A nanobody against a bacterial MIP18 family-like domain

A cysteine in a loop near the N terminus is the most distinctive residue of this site on the target, a bacterial MIP18 family-like domain-containing protein. The binder is a nanobody, and both chains are numbered sequentially, without antibody numbering.

Target sequence: METCLREEHCLEVLKTCYDPELPVNIVDLGLIYACRLTKRPEGGHEVLVQMTLTAPGCPMSDQLKREVEEKLMDLSGVHRARVELVFDPPWDTSRMTEAARLQLGLM

Starting nanobody: QVQLVESGGGLVQVGGSLRLSCVVSGSVPHVVLMGWYRQAPGKRREMVADIYSDGHTDYAGSVKGRFTISRDNAKKTSYLQMNNVKPEDTGVYYCRLLSPRVYWGQGTQVTVSS

This is the structural model for those sequences.
């Protein structure tokens, strides 16, 4: 299947995923460190998301990973989606968008 | 409740044209893409066309150059213009919405006759 899938389309999907404890999506929280698309010779794309957590060791981390992977698979051009949890560099609130900090009352 | 309602299906002669419409009712905050899939008897449902929120489009190879997907955001409607139809285009056509969940319409039958 030929497709014009772009990273921006994947990021739109990721904005629908929320932190388990904060009412802010994972993109605006600054949890997404990388989103990479690789075209497959057989057709479609593999998507690799490198993301972090607001708190390492969160028991909901596997549920969030599955949600991200499943939602990315809803994009027609995605054959496989994989999330890698990374913790270096550590996350902190400076990675949030200004809108997210305002929403959470941090400004 | 979000509902997708297809219309415009029916009988069309080989080489003819048909326009399908899909109207989204209900509140959908984050439309990522709208698309059309089809299913012929005894076959799995296959992608026909997608249109992304930024206007980029994708087509199955079998319909590229003959079919055109478009959208009207004000009417929350997607359209599939089917030109130069062939017998292999026969099937049930389903509207698909990703926003943020996947929603499907009920399907509309398209039958291509000679």
């Amino acid at each position: 299947m030929e497709t014009c899938l772009r990273e921006e389309h994947c990021l739109e999907v990721l904005k629908t995923c929320y932190d388990p404890e904060l009412p802010v999506n994972i993109v605006d929280l600054g949890l997404i460190y990388a989103c990479r698309l690789t075209k497959r010779p057989e057709g479609g794309h593999e998507v690799l998301v490198q993301m972090t957590l607001t708190a390492p060791g969160c028991p909901m981390s596997d549920q969030l990973k599955r949600e991200v992977e499943e939602k990315l698979m809803d994009l027609s051009g995605v054959h496989r989606a994989r999330v890698e949890l990374v913790f270096d560099p550590p996350w902190d609130t400076s990675r949030m968008t200004e809108a997210a900090r305002l929403q959470l009352g941090l400004m | 409740q979000v509902q997708l309602v297809e219309s415009g299906g029916g009988l069309v002669q080989v080489g003819g044209s048909l326009r399908l419409s899909c109207v989204v009712s209900g509140s959908v905050p984050h439309v990522v893409l709208m698309g059309w899939y089809r299913q012929a008897p005894g076959k799995r449902r296959e992608m026909v066309a997608d249109i992304y929120s930024d206007g980029h489009t994708d087509y199955a190879g079998s319909v590229k150059g003959r079919f055109t997907i478009s959208r009207d955001n004000a009417k929350k409607t997607s359209y599939l213009q089917m030109n130069n139809v062939k017998p292999e285009d026969t099937g049930v056509y389903y509207c698909r919405l990703l926003s943020p969940r996947v929603y499907w319409g009920q399907g509309t039958q398209v039958t291509v006759s000679s």

The structures, and every shift in binding, come from a computational model assessing predicted interfaces; nothing is measured.

The cysteine is target C4, in the loop from M1 to R6, which nanobody CDR2 covers along with the helical H9. CDR1 lies against target E12, V13 and T16 on that helix, and CDR3 meets target D74, L75 and S76, where another helix runs into a loop. Each mutant is compared with the reference, the best design so far.

The first mutant, V31I in CDR1, Y59D in CDR2 and P100D in CDR3, is predicted to be strongly beneficial. Positions 31 and 59 have no stable target contact before or after. Position 100 trades packing on target T16 for a backbone hydrogen bond to target K71, while framework Y37 loses its bond to target S76. An acid may suit the neighbourhood of a lysine, but the bond uses the main chain, and no change is tested alone. This mutant becomes the reference.

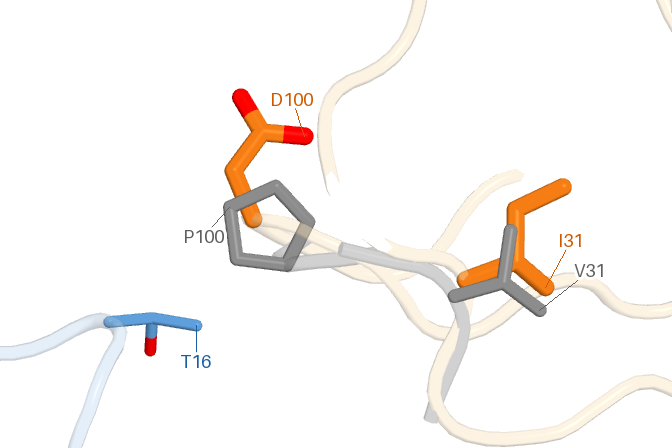
P100D and V31I near target T16, with old side chains gray, new ones orange and target residues blue. In every panel, a dashed line is a polar contact in that particular model; the text counts only contacts that most of the models share.

Y52K, S53Y and D54E, all in CDR2, are predicted to be strongly deleterious. In the reference, Y52 packs on target C4, L5 and H9, S53 hydrogen-bonds to target E12, and D54 to target H9. The mutant has no reliable pose, so its contacts are unknown; losing the ring and lengthening its neighbours may spoil a close fit.

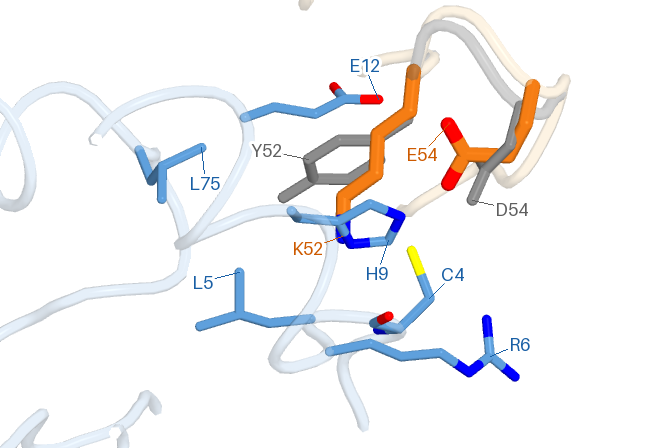
Y52K and D54E overlaid on the reference pose, around target C4, L5, H9 and E12.

Combining CDR1 L33Y with S53D and D54G is also predicted to be strongly deleterious, and the model cannot place the mutant with confidence. L33 only grazes target S76. An aspartate at 53 could repel target E12, and glycine at 54 has no side chain to bond with target H9.

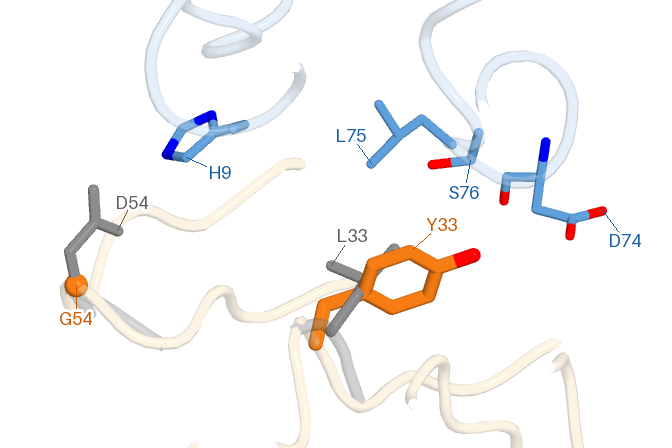
L33Y and D54G overlaid on the reference pose, near target H9, L75 and S76.

Y52Q and D58Q in CDR2, with R96H in CDR3, give a mutant predicted to be highly deleterious. Besides the Y52 ring, it replaces D58, which packs on target T3 and C4 and bonds to the C4 backbone, and R96, which bonds to the backbone of target D74. Histidine may be too short for that job, but without a dependable pose the causes cannot be separated.

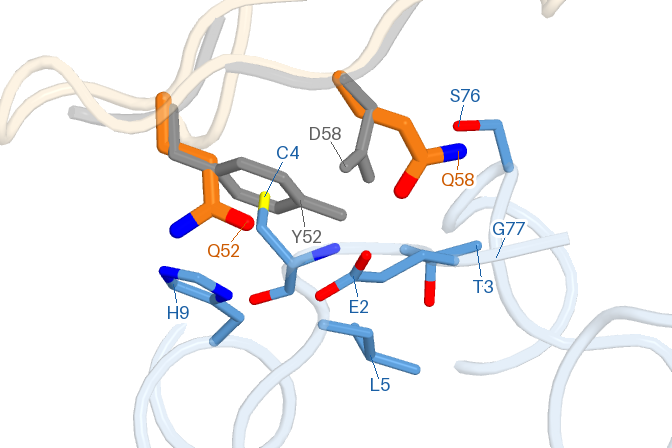
Y52Q and D58Q overlaid on the reference pose, around target T3, C4, L5 and H9.

The pair L33F and D58P is predicted to be strongly deleterious. F33 merely brushes target D74 and L75, and P58, whose side chain cannot hydrogen-bond, keeps only a light touch on target T3. The nanobody shifts, gaining contacts at target L75 and S76, while Y52 and H56 leave target C4 and D54 loses target H9. Contacts at that end apparently cannot replace the CDR2 grip.

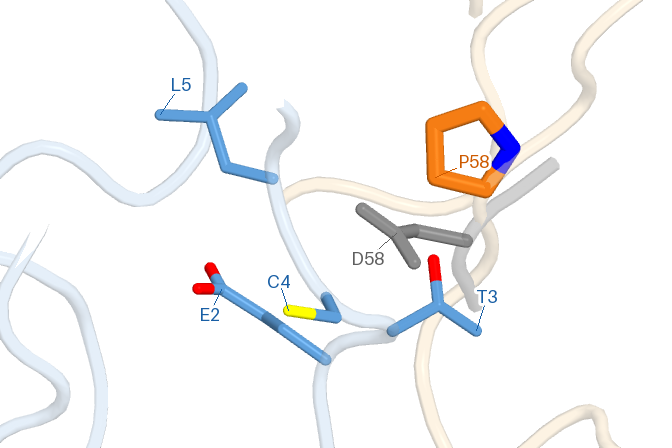
D58P beside target E2, T3, C4 and L5.

L33G with CDR3 V102P is predicted to be beneficial. G33 has no stable contact, and P102 packs on target D74 as valine did. The gain appears at CDR1 H30, which now hydrogen-bonds to target E12 and packs on target K15 and T16, although S53 loses its bond to E12 and H56 its packing on target C4. Glycine may let CDR1 settle, or proline may stiffen CDR3. Both changes enter the new reference.

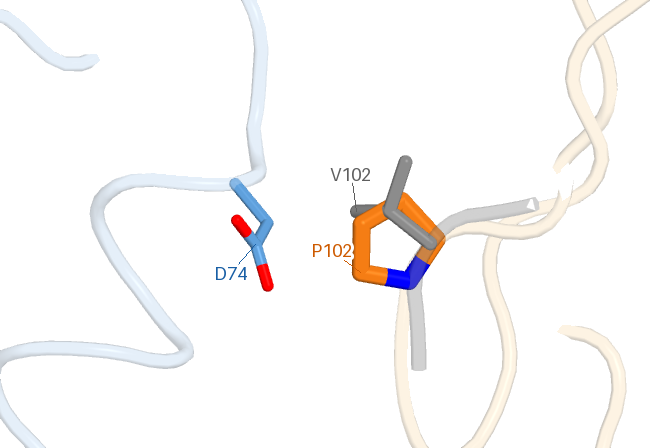
V102P next to target D74.

For CDR1 V32F with CDR2 D50Q, the prediction is strongly deleterious. F32 packs on target E12 and V13 just as valine does, but Q50 loses the aspartate's hydrogen bond to target S76. H30 comes off target K15 and T16, and L98 off target D74, perhaps displaced by the added bulk. New contacts, including a salt bridge from R96 to target D74, do not compensate.

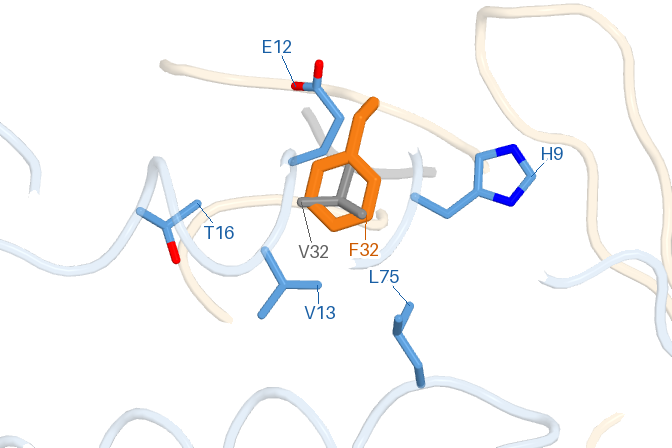
V32F among target H9, E12, V13, T16 and L75.

Y52W with D58I is predicted to be deleterious. Tryptophan keeps the packing on target C4, L5 and H9 and extends it to target L75. Isoleucine, however, abandons target T3 and the C4 backbone for packing on target S76. That lost hydrogen bond is a plausible cost, though the larger ring may contribute.

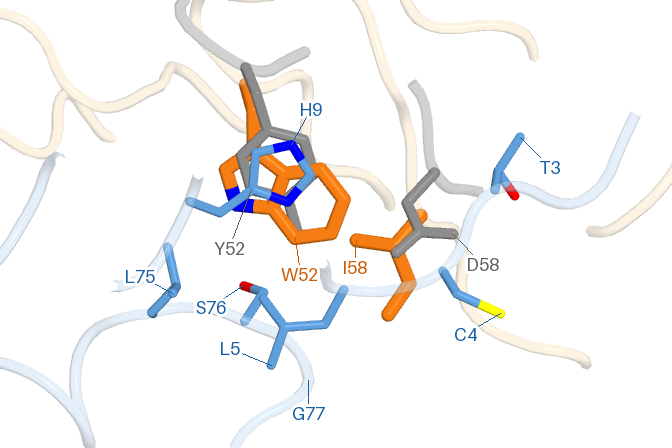
Y52W and D58I around target T3, C4, H9, L75 and S76.

Y52F and D100T together are predicted to be strongly deleterious, with no trustworthy pose. Phenylalanine keeps the ring that packs on target C4, L5 and H9, and threonine could still make the backbone bond to target K71. The contacts do not explain this result.

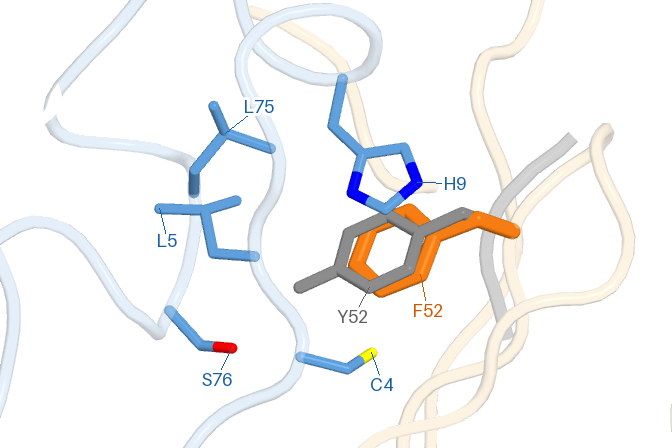
Y52F overlaid on the reference pose, near target C4, L5 and H9.

A mutant carrying CDR2 H56F, the reversion D59Y and CDR3 R101G is predicted to be highly deleterious. H56 hydrogen-bonds to target R6 and packs on R6 and H9; phenylalanine, lacking ring nitrogens, loses R6 and packs on target C4 and H9. Y59 and G101 only skim target E2 and D74, respectively, so the lost polar contact is the most visible suspect.

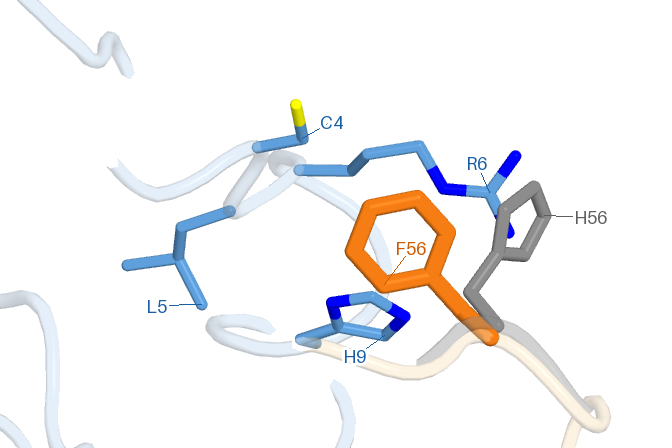
H56F beside target C4, L5, R6 and H9.

Y52D, with L98Y and P102G in CDR3, is predicted to be strongly deleterious and leaves the pose unresolved. The reference packs L98 on target D74 and L75, and P102 on D74. A small acid is a poor substitute for the ring at 52, tyrosine may crowd position 98, and glycine offers little to pack.

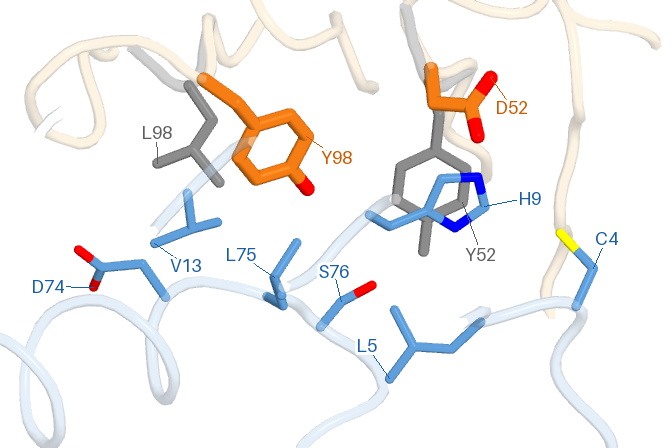
Y52D and L98Y overlaid on the reference pose, around target C4, H9, D74 and L75.

The CDR2 pair Y52R and T57D is likewise predicted to be strongly deleterious, without a credible pose. T57 makes only glancing contact with target C4. Both changes bring charge toward the C4 and L5 patch, which probably prefers a neutral partner.

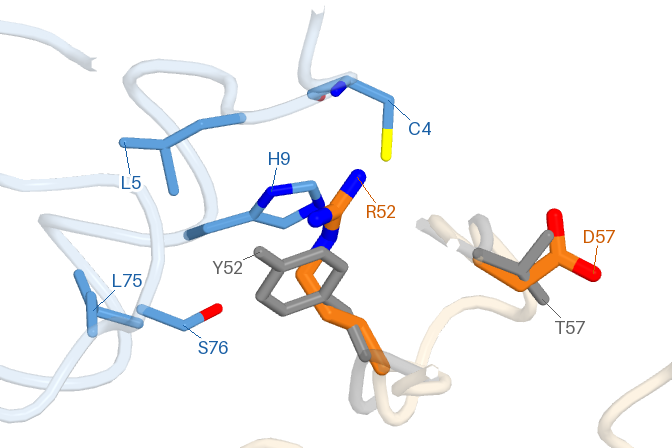
Y52R and T57D overlaid on the reference pose, near target C4, L5 and H9.

Reverting D59Y and P102V while adding CDR3 S99T is predicted to be deleterious. Local contacts hardly differ: 59 brushes target E2 instead of M1, 99 still grazes target T16, and 102 still packs on target D74. Yet H30 leaves target K15 and T16, and D100 trades its bond to target K71 for packing on T16. These positions may act indirectly, by seating the loops.

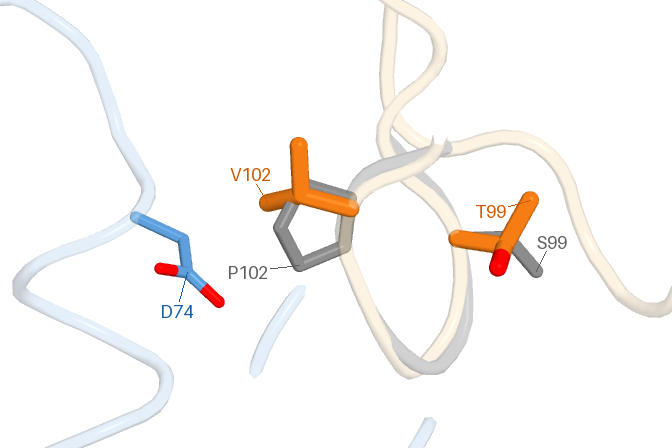
P102V and S99T, with target D74.

Y52P, L98Y and D100T are predicted to be highly deleterious in combination. No convincing pose emerges. Proline cannot span target C4, L5 and H9 as tyrosine does and may bend CDR2, while the other changes alter the CDR3 residues facing target K71, D74 and L75.

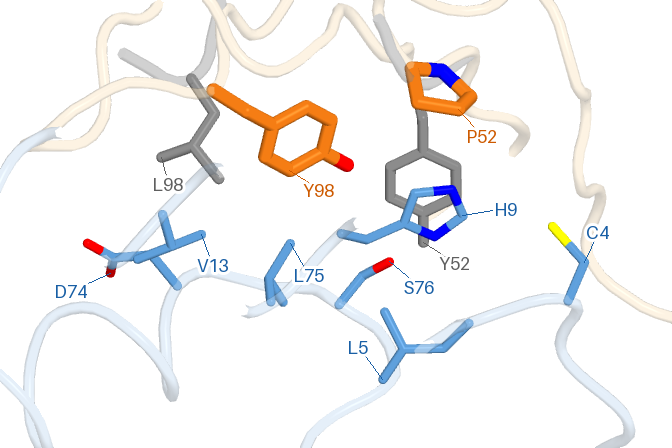
Y52P and L98Y overlaid on the reference pose, around target C4, H9, D74 and L75.

With D50R, L98Y and S99I, the prediction is again strongly deleterious, and the placement is uncertain. A long cation replaces the short acid bonded to target S76, and larger side chains may crowd the surface near target L75 and T16.

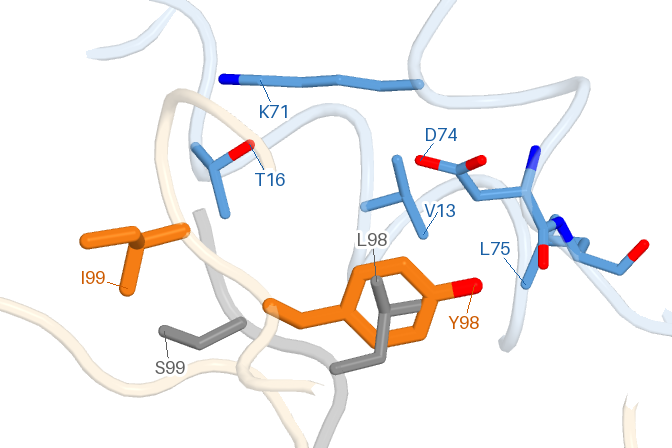
L98Y and S99I near target T16, K71, D74 and L75.

S53G with R96S is predicted to be strongly deleterious, and the model finds no firm pose. S53 hardly meets target E12 in this reference, whereas serine at 96 probably cannot reach the backbone of target D74. That points toward the arginine, although glycine could also loosen CDR2.

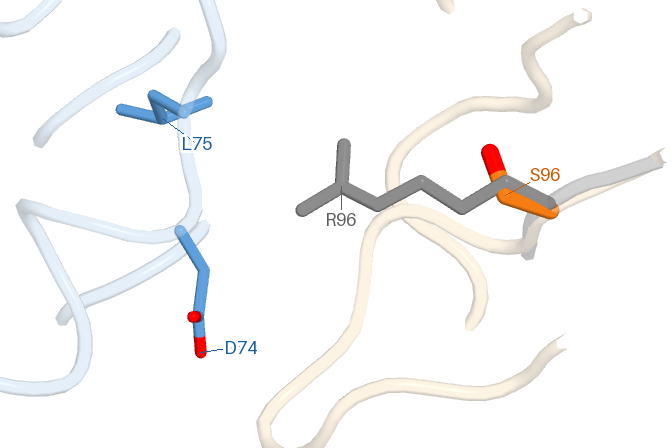
R96S overlaid on the reference pose, beside target D74 and L75.

The CDR2 changes D50G, S53R and D58S are predicted to be highly deleterious. R53 gains packing and a salt bridge with target E12, but G50 loses target S76, and S58 keeps target T3 while losing C4. The salt bridge seems not to repay removal of the aspartates.

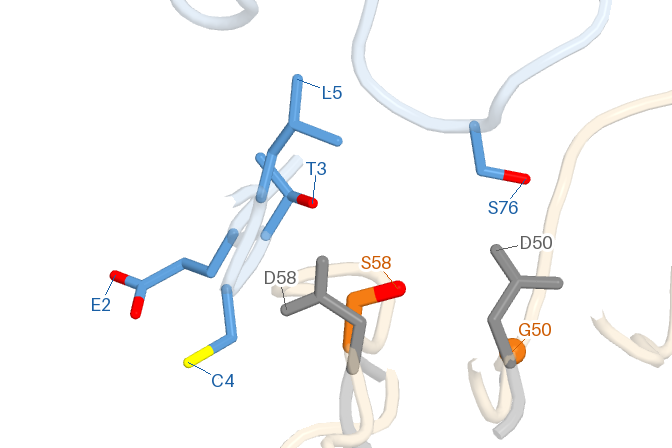
D58S and D50G near target T3, C4 and S76.

D50N, D54L and H56W, also in CDR2, are predicted to be strongly deleterious and yield no reliable pose. The original residues hydrogen-bond to target S76, H9 and R6, respectively. Asparagine drops the charge, leucine cannot make such a bond, and tryptophan may be too large.

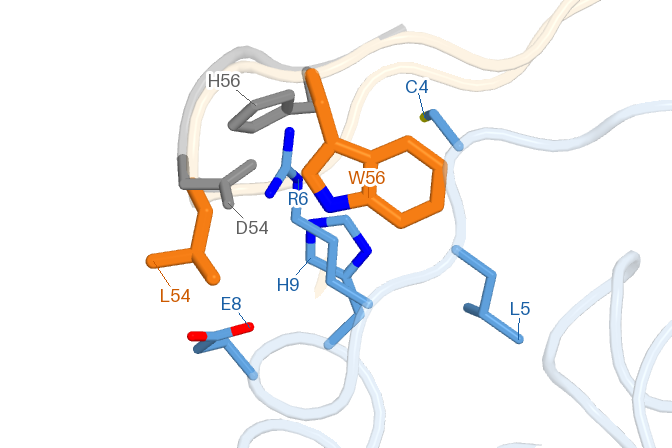
H56W and D54L overlaid on the reference pose, around target C4, R6 and H9.

The best design overall carries V31I, L33G, Y59D, P100D and V102P. It is predicted to be a large improvement on the start, with a confidently modelled interface.

Final nanobody: QVQLVESGGGLVQVGGSLRLSCVVSGSVPHIVGMGWYRQAPGKRREMVADIYSDGHTDDAGSVKGRFTISRDNAKKTSYLQMNNVKPEDTGVYYCRLLSDRPYWGQGTQVTVSS

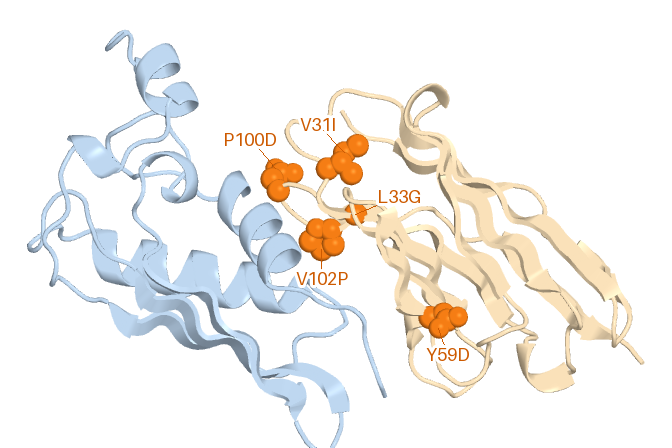
The final complex, with the target pale blue, the nanobody pale orange and side chains that differ from the start as orange spheres.

The predictions favor an intact CDR2 face: tyrosine at 52 over target C4, L5 and H9, histidine at 56 against target R6, and short acids at 50, 54 and 58 bonding to target S76, H9 and the C4 backbone. Along the target helix from E12 to T16, they favor a hydrogen-bonding histidine at 30 and a compact valine at 32. Around target K71, D74 and L75, they favor a long arginine at 96, leucine at 98, aspartate at 100 and proline at 102, accompanied by glycine at 33 in CDR1.

Because changes always come in groups, these preferences are inferences. The predictions argue against replacing Y52, adding aromatic bulk at 32, 33 or 98, and giving up the CDR2 hydrogen bonds for extra packing or a salt bridge elsewhere.